Side-chain chemistry at the interface of a nanobody and a GST N-terminal domain-containing protein

A surface that mixes charged and nonpolar groups poses a chemical problem: a binder must cover the nonpolar parts while replacing the hydrogen bonds that polar groups lose as water is displaced. The site considered here, formed by helices and loops of a GST N-terminal domain-containing protein from Pseudomonadota, is such a surface. All structures and binding effects described are computed, not measured.

Target sequence: MLTLFHAPRSRSSRIVWLLEELGAPFHLRHVTIRYRDGSGGGPDPANPHPDKKVPALLDSGALVTESAAVATYLADLLPTAGLAPRIGDRDRGAYLTWISWIEGELGPAIFQRFSAGTDAATPAAFEAALHRLDGALTDGPYLLGERFSAADIMLGGTLGWAHDVLPAEGPISAYLARLAARPAFVRAMTRDAAPADDAA

Starting nanobody: QVQLVESGGGLVRTGGSLRLSCAASGSGFGIRRTKWYRQAPGLQREWIATISKRLKNEYASSVEGRFTGSRENEETVYLYLNNLEPEDTAVYYCEVSLAWMFVSYWGQGTQVTVSS

The two are predicted to dock like this:
């Protein structure tokens, strides 16, 4: 049984989206966290995450944390939807590279951009990250070409967080529009804030 | 759920001023971008301003110099309407984008009426 410990509009929101794309049953447990701006209900004793952050996934008692690990774990665990190249597939290396780059390079570059003022020059790391994405998405529609994968969920969630500083037009903008149109994304956004499935 | 509230509309004379407010709550993250639109009777909805956390504000030529937007805090954006003319009579809408989501949220509108 899969249980996702989740707070609205957080790093776990893209894991809700991933689970909707995978189509497997899961229990969504809303917990409180402290958001980056200091808001929120704070650490929740019901949250099994060691730092009381989200996402936290329980797979029949096995705890998985860190968004990239959770995404990789789930897409491998539930292969029917085809969201992960298999071990040995030609695209497996690129897939893992993208997931690692998104968390390790793109995320930090976004934080650098957010620390800059409205009149400041765009940080070089952010410019380089956008340039790389622009090249990768020109031939699209997804990071691995024609096939949608969990890497796109990781990227879409991260870019969604930074959407107000992204180019208004071009391959990145077109890509985000493609992602937002996916039925599973729409379902995930509905479930993100909905408390109707509360569990004790 | 994100709750979006527009306010500040009303009846004013030509040459008057109003301050419109767009407030979002329930998100856990602040407003990153607010677009203001208006819809006059019998006309299509018109973009008039974009107020950004991280980019310079932009204005339609029809309102530039008369309308000014500002961010009050992470949850509230204002649009100051100055030197109002009867042609500014419309329902004014805000569309907000939040820190995490690519999805936009819309208010239900606030009426601005400018009399002679």
């Amino acid at each position: 049984m899969l249980t996702l410990f989740h707070a609205p509009r957080s790093r776990s929101s893209r894991i809700v989206w991933l689970l909707e794309e995978l189509g497997a049953p899961f229990h969504l447990r809303h917990v409180t966290i402290r958001y980056r701006d200091g808001s929120g209900g704070g650490p929740d004793p019901a949250n099994p995450h060691p730092d009381k952050k989200v996402p936290a996934l329980l797979d029949s008692g096995a705890l998985v944390t860190e968004s990239a690990a959770v995404a990789t774990y789930l897409a491998d665990l539930l292969p029917t939807a085809g969201l992960a190249p298999r071990i040995g597939d030609r695209d497996r290396g690129a897939y893992l590279t993208w997931i690692s780059w998104i968390e390790g390079e793109l995320g930090p570059a976004i934080f650098q951009r957010f620390s800059a003022g409205t009149d400041a020059a765009t940080p070089a790391a952010f410019e380089a990250a956008l340039h790389r994405l622009d090249g990768a998405l020109t031939d699209g529609p997804y990071l691995l070409g024609e096939r949608f994968s969990a890497a796109d969920i990781m990227l879409g969630g991260t870019l969604g967080w930074a959407h107000d500083v992204l180019p208004a037009e071009g391959p990145i903008s077109a890509y985000l529009a493609r992602l937002a149109a996916r039925p599973a994304f729409v379902r995930a956004m509905t479930r993100d804030a909905a408390p109707a499935d509360d569990a004790a | 759920q994100v709750q979006l509230v527009e306010s500040g509309g009303g009846l004013v004379r030509t040459g008057g001023s109003l301050r419109l407010s767009c407030a979002a709550s329930g998100s856990g993250f602040g407003i990153r971008r607010t677009k203001w639109y208006r819809q006059a009777p019998g006309l299509q909805r018109e973009w008039i301003a974009t107020i950004s956390k991280r980019l310079k504000n932009e204005y339609a030529s029809s309102v530039e110099g008369r309308f000014t937007g500002s961010r009050e805090n992470e949850e509230t954006v204002y649009l100051y309407l100055n030197n109002l003319e009867p042609e500014d009579t419309a329902v004014y809408y805000c569309e907000v984008s939040l820190a995490w989501m690519f999805v936009s949220y819309w208010g239900q509108g606030t009426q601005v009426t400018v009399s002679s």

Residues are numbered sequentially along each chain, not by an antibody scheme. Each mutant is made from the current lead, initially the starting nanobody, and its mutations are carried forward only where stated.

(1) F29I/W100G replaces two aromatic residues: F29 in CDR1 lies against target R9, and W100 in CDR3 against target R9, S13, W161 and M189. With these mutations, the binder likely ranks below the current lead. No reliable binding mode emerges, possibly because too much aromatic surface is removed.

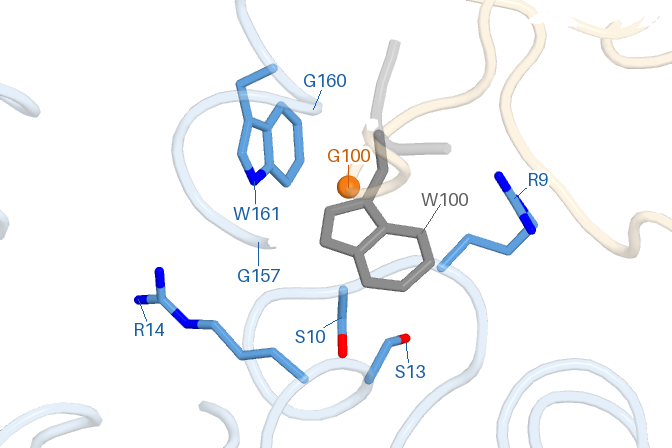
W100G near target R9, S13 and W161, with the old side chain in gray, the new residue in orange and target residues in blue. Here and below, any dashes link polar atoms that lie close in one sampled model; the description keeps to bonds found in a majority of the models.

(2) S27D/L55N alters S27 in CDR1, which has no persistent contact, and L55 in CDR2, which grazes target R113, T118 and D164. The computed outcome is negative for binding. The mutant cannot be placed with confidence, and the sparse original contacts do not explain why.

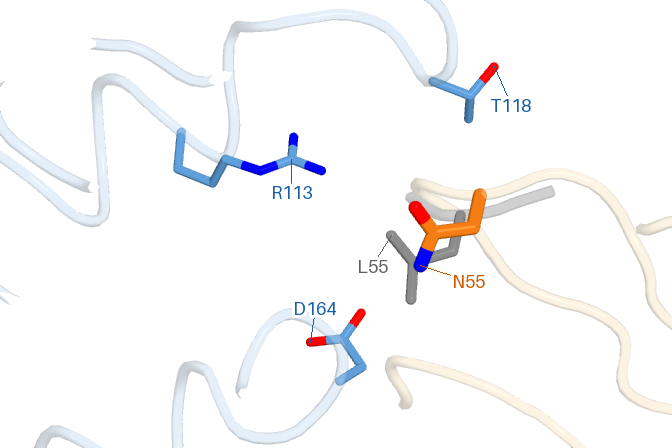
L55N, overlaid on the current lead's pose, near target R113, T118 and D164.

(3) G28A/F29L changes G28, which has no stable partner, and F29, which rests on target R9. When the pair is introduced, predicted binding declines. The binding mode is uncertain; the loop may need glycine's flexibility, the aromatic ring, or both.

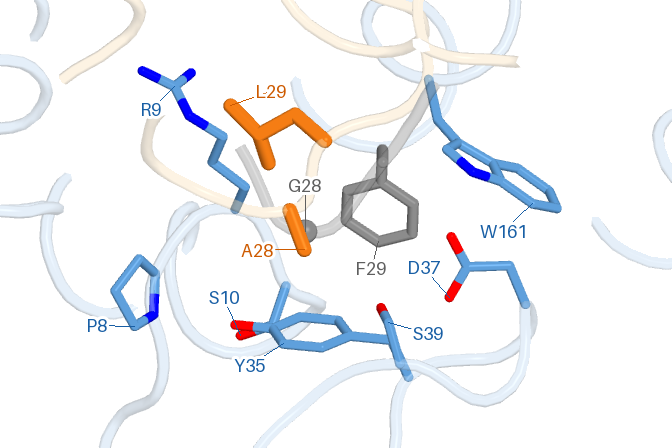
G28A/F29L, overlaid on the current lead's pose, near target P8, R9 and W161.

(4) R54Y/W100G removes the indole beside target R9, S13, W161 and M189, together with a CDR2 arginine that contacts target F114 and V165 and forms a salt bridge with D164. The expected outcome is a loss of binding. No dependable complex is obtained, and either mutation could be responsible.

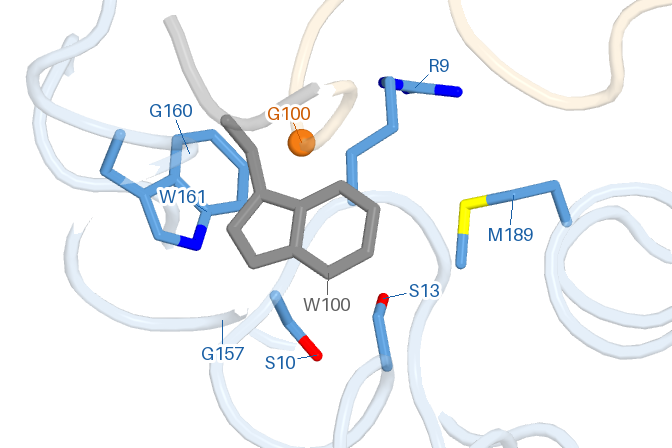
W100G near target R9, S13, W161 and M189.

(5) R32H/Y105V replaces R32 in CDR1, salt-bridged to target D164, and Y105 in CDR3, which makes no lasting contact. The binder likely ranks alongside the current lead, which is retained. H32 lies against target W161 and D164, while the backbones of binder G28 and R54 gain hydrogen bonds to target R9 and D164, respectively. These may offset the lost salt bridge.

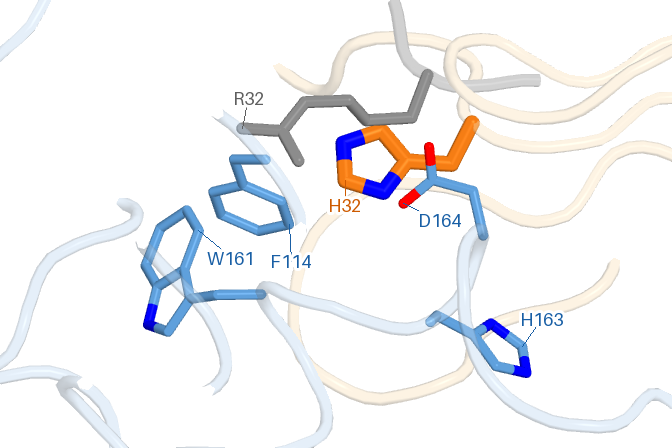
R32H near target W161, H163 and D164.

(6) L55A/M101W shortens L55, which brushes target R113, T118 and D164, and enlarges M101 in CDR3, which contacts target M189. The computed outcome is strongly positive for binding, and this mutant becomes the current lead. W101 packs against target S13, F185, A188, M189 and D192 and hydrogen-bonds to D192, while A55 remains peripheral. Binder R33 and K35 also reach target A168. An indole offers both a broad nonpolar face and an NH donor, plausibly suiting this mixed patch, although the two mutations are not tested separately.

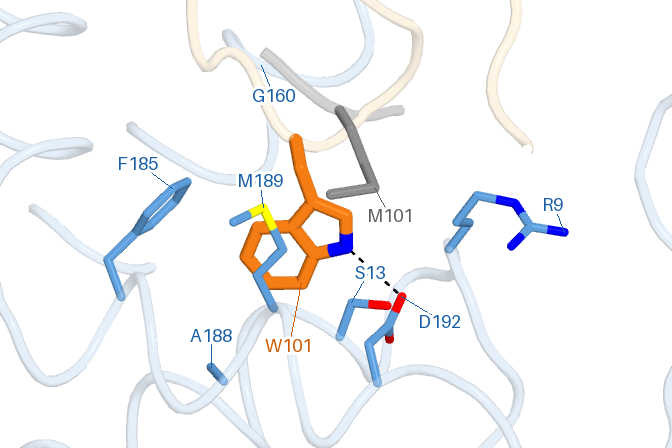
M101W among target S13, F185, A188, M189 and D192.

(7) T50M/A55K lengthens two CDR2 residues with only glancing contacts, T50 with target A168 and A55 with target R113, T118, D164 and V165. When both are introduced, modelled binding improves, and they are carried forward in the current lead. M50 packs against target D164 and A168; K55 lies along target V165 and hydrogen-bonds to the L166 backbone. Binder K35 gains a hydrogen bond to target S173, although binder R33 loses its bonds to the target backbone. The longer side chains probably help by reaching the adjacent target loop.

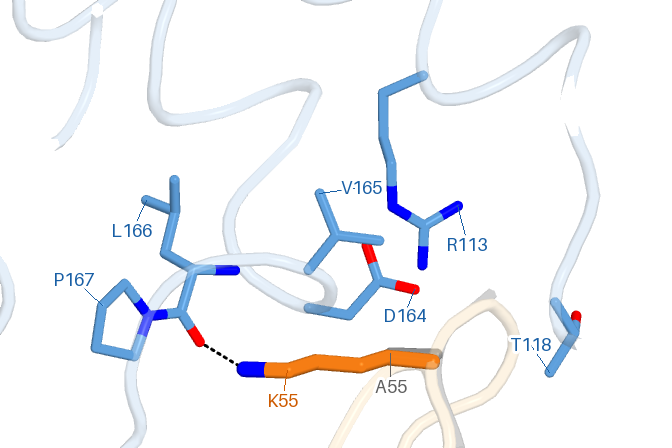
A55K near target D164, V165, L166 and P167.

(8) R54Y/F102P changes R54, which pairs with target D164, contacts F114 and bonds to the W161 backbone, and F102 in CDR3, seated among target G156, G160, H163, L176, L179, A180 and F185. The predicted outcome is a large loss of binding. Y54 still touches target F114 and D164 but loses the polar bonds, and P102 reaches only target G160 and H163. A broken ion pair and a partly emptied hydrophobic pocket may both contribute.

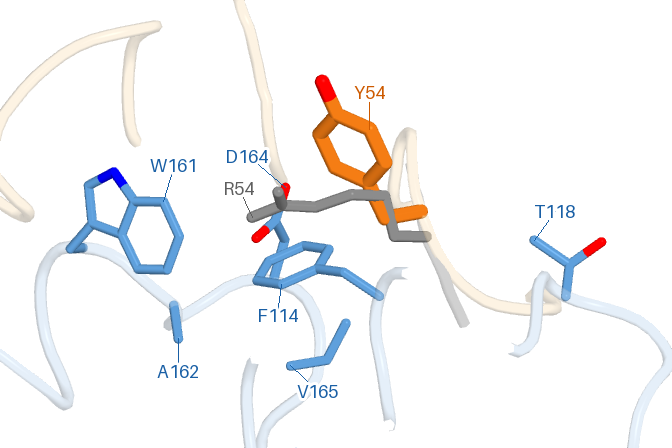
R54Y near target F114, W161 and D164.

(9) K55L/W100G replaces K55, which engages target V165 and the L166 backbone, and W100, now against target R9, S13 and W161. The binder likely ranks far below the current lead. L55 keeps the V165 contact without the hydrogen bond, and G100 only skims target G160. Leucine's lack of a side-chain donor and the missing indole are both plausible causes.

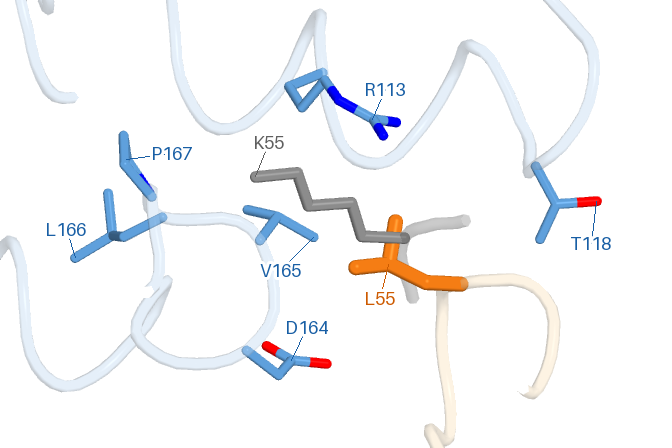
K55L near target V165, L166 and P167.

(10) R54Y/W100G, now made in the current lead, removes the arginine paired with target D164 and the tryptophan against target R9, S13 and W161. The computed outcome is strongly negative for binding. Y54 retains packing with target F114 and D164, while G100 scarcely reaches target R9. The loss resembles that of mutant 4 and may reflect the missing charge, the missing ring, or both.

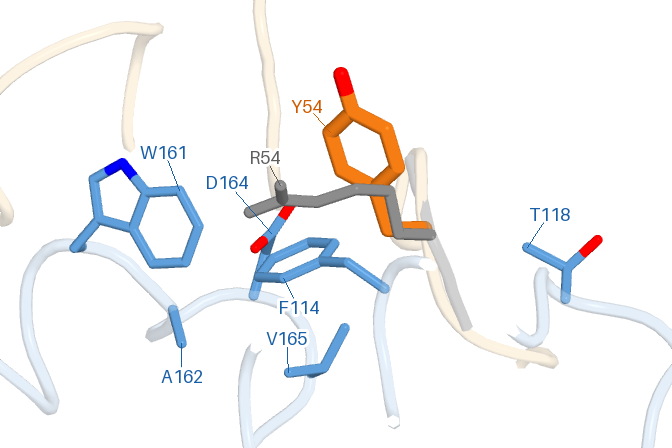
R54Y beside target F114, D164 and V165.

(11) K35R/R54D alters K35 in CDR1, which forms a salt bridge with target E169 and hydrogen bonds with S173 and the A168 backbone, and R54, the partner of target D164. When these are introduced, predicted binding declines sharply. No trustworthy arrangement is found. Aspartate would face the target's D164 carboxylate, making repulsion a reasonable explanation, though K35R may add to the cost.

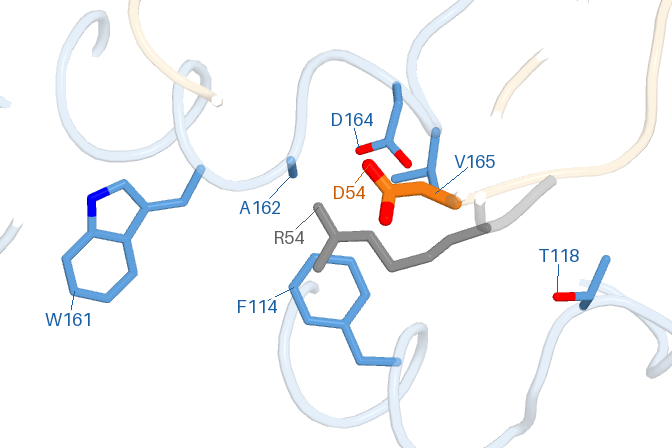
R54D, overlaid on the current lead's pose, near target F114 and D164.

(12) R32Y/W101K replaces R32, which contacts target H163, D164 and the W161 backbone, and W101, lodged among target S13, F185, A188, M189 and D192. The expected outcome is a large loss of binding. The mutant's placement is unresolved. Lysine could in principle pair with target D192 but probably cannot replace the indole's packing, and tyrosine may fit poorly at position 32.

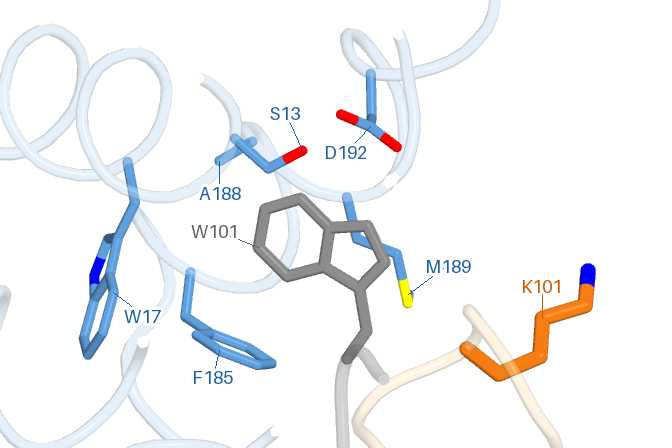
W101K, overlaid on the current lead's pose, near target F185, M189 and D192.

(13) S52H/S97Y enlarges two serines: S52 in CDR2 hydrogen-bonds to the target D164 backbone, and S97 in CDR3 to target H163. The binder likely ranks far below the current lead. H52 hardly meets target D164, Y97 rests on target H163, and both hydrogen bonds disappear. Binder K35 and W47 also lose packing with target A168, suggesting that the added bulk disturbs a close fit.

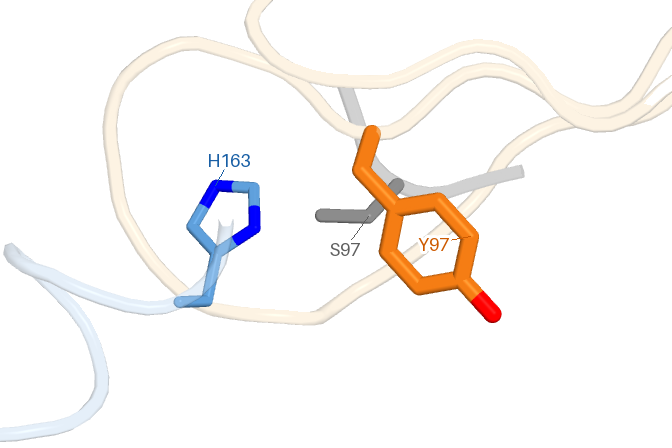
S97Y beside target H163.

(14) R33K/S52A changes R33 in CDR1, which lies against target H163 and D164, and removes the S52 hydroxyl beside the target D164 backbone. Relative to the current lead, the computed outcome is negative for binding. K33 keeps the same partners, whereas A52 touches target D164 without a hydrogen bond. The bond between binder S97 and target H163 also goes, so a weakened polar network is a likely cause.

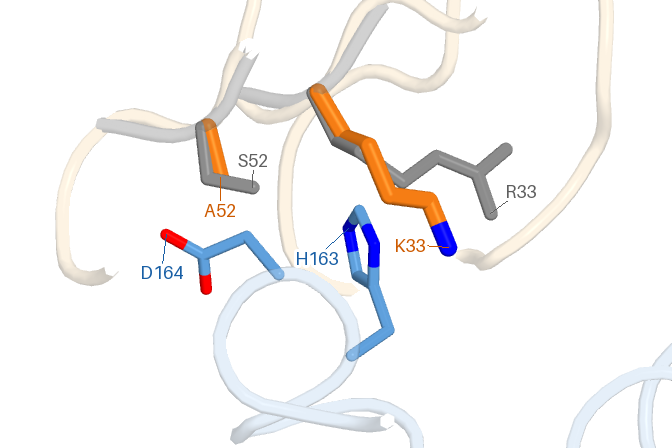
R33K/S52A beside target H163 and D164.

(15) K35R/S97A alters K35, bonded to target A168, E169 and S173, and S97, bonded to target H163. When the pair is introduced, modelled binding declines steeply. R35 keeps only the S173 bond, A97 merely packs against H163, and binder W101 loses target D192. Preserving charge or approximate size appears insufficient, perhaps because these interactions require precise geometry.

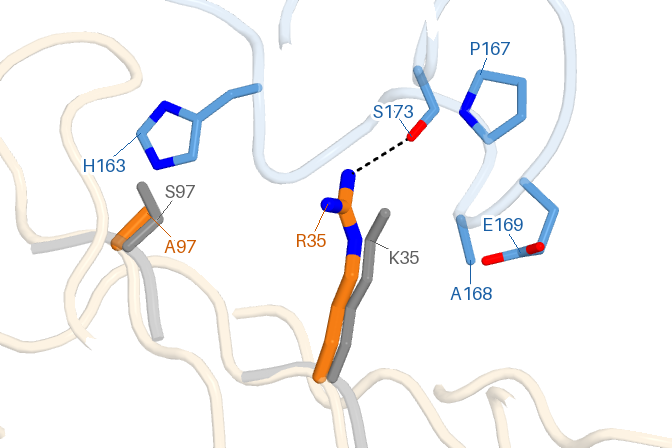
K35R/S97A near target H163, A168, E169 and S173.

(16) K55L/F102L replaces K55, bonded to the target L166 backbone, and F102, which occupies the pocket around target L176, L179 and F185. The predicted outcome is a large loss of binding. L55 again contacts only target V165, and L102 stays in the pocket but loses target G156 and H163. The pocket may prefer a ring, but K55L, shared with mutant 9, could account for much of the loss.

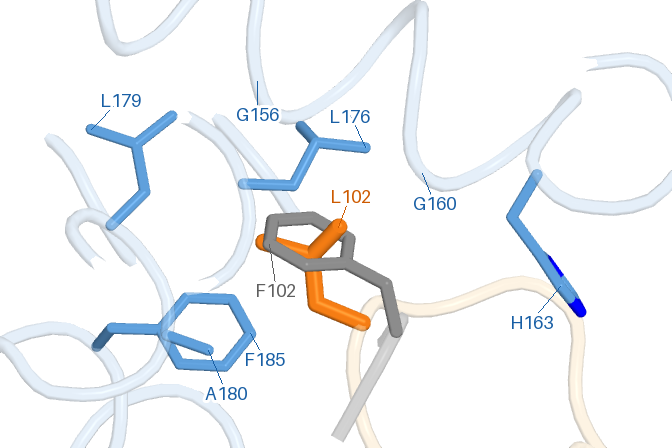
F102L among target G156, H163, L176, L179 and F185.

(17) W100S/W101M replaces both tryptophans, the first against target R9, S13 and W161, the second against target S13, F185, A188, M189 and D192. The binder likely ranks below the current lead. S100 retains only R9, and M101 only S13 and M189. Reduced packing and the lost hydrogen bond to target D192 probably explain the decline.

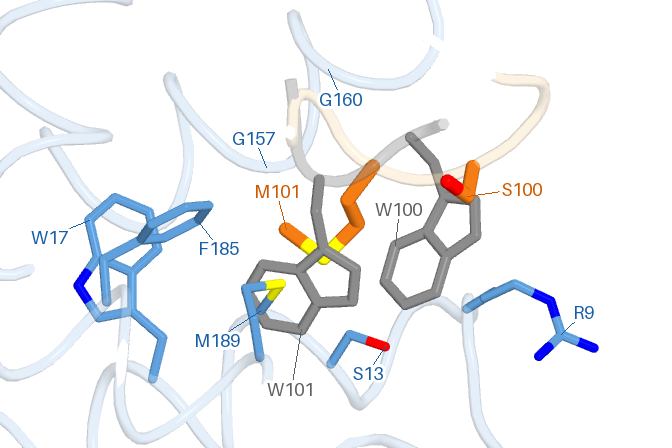
W100S/W101M near target R9, S13, F185 and M189.

(18) K55G/W100G removes the side chains that meet target V165 and L166, and target R9, S13 and W161, respectively. The computed outcome is negative for binding. Both glycines make only marginal contacts, presumably leaving these surfaces uncovered. The contacts do not explain why the penalty is milder than with K55L/W100G.

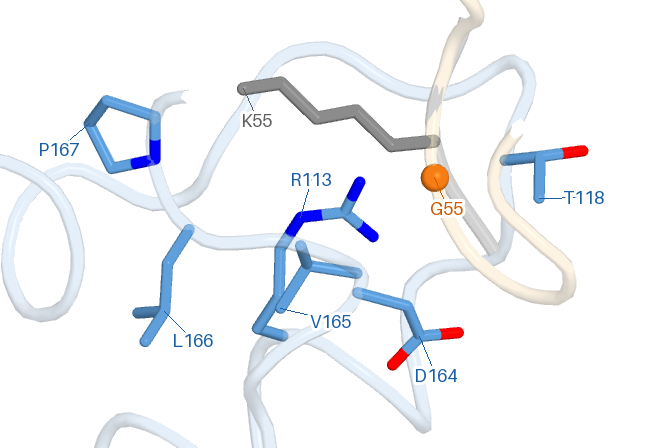
K55G near target D164, V165 and L166.

The best design overall is mutant 7, which differs from the start by T50M/L55K/M101W. It is predicted to bind far better than the starting nanobody, and its interface is modelled with moderate confidence.

Final sequence: QVQLVESGGGLVRTGGSLRLSCAASGSGFGIRRTKWYRQAPGLQREWIAMISKRKKNEYASSVEGRFTGSRENEETVYLYLNNLEPEDTAVYYCEVSLAWWFVSYWGQGTQVTVSS

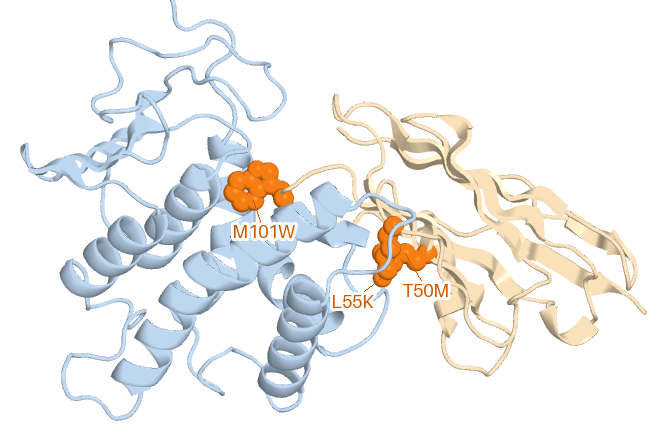
The final complex, with the target in pale blue, the binder in pale orange and the side chains that differ from the start as orange spheres.

Because every mutant carries two mutations, preferences at individual positions remain inferences. In CDR3, the predictions favor large aromatic side chains: W100 against target R9, S13 and W161, W101 across target F185 and M189 with a hydrogen bond to D192, and F102 in the pocket lined by target L176, L179 and A180.

Along the target stretch from H163 to S173, they favor well-placed cations and hydrogen-bond donors. Binder R54 pairs with target D164, binder K35 with target E169, and binder K55 reaches the target L166 backbone. Small hydroxyl-bearing residues suit binder positions 52 and 97, while M50 and framework residues Y37 and W47 add contacts around target A168 and E169. Binder position 32 appears to tolerate histidine, at least in the starting design. The changes to avoid, on these predictions, are shrinking the CDR3 aromatics, removing or reversing the charge at 54, placing leucine at 55, enlarging the serines or removing their hydroxyls, and treating arginine as interchangeable with lysine at 35.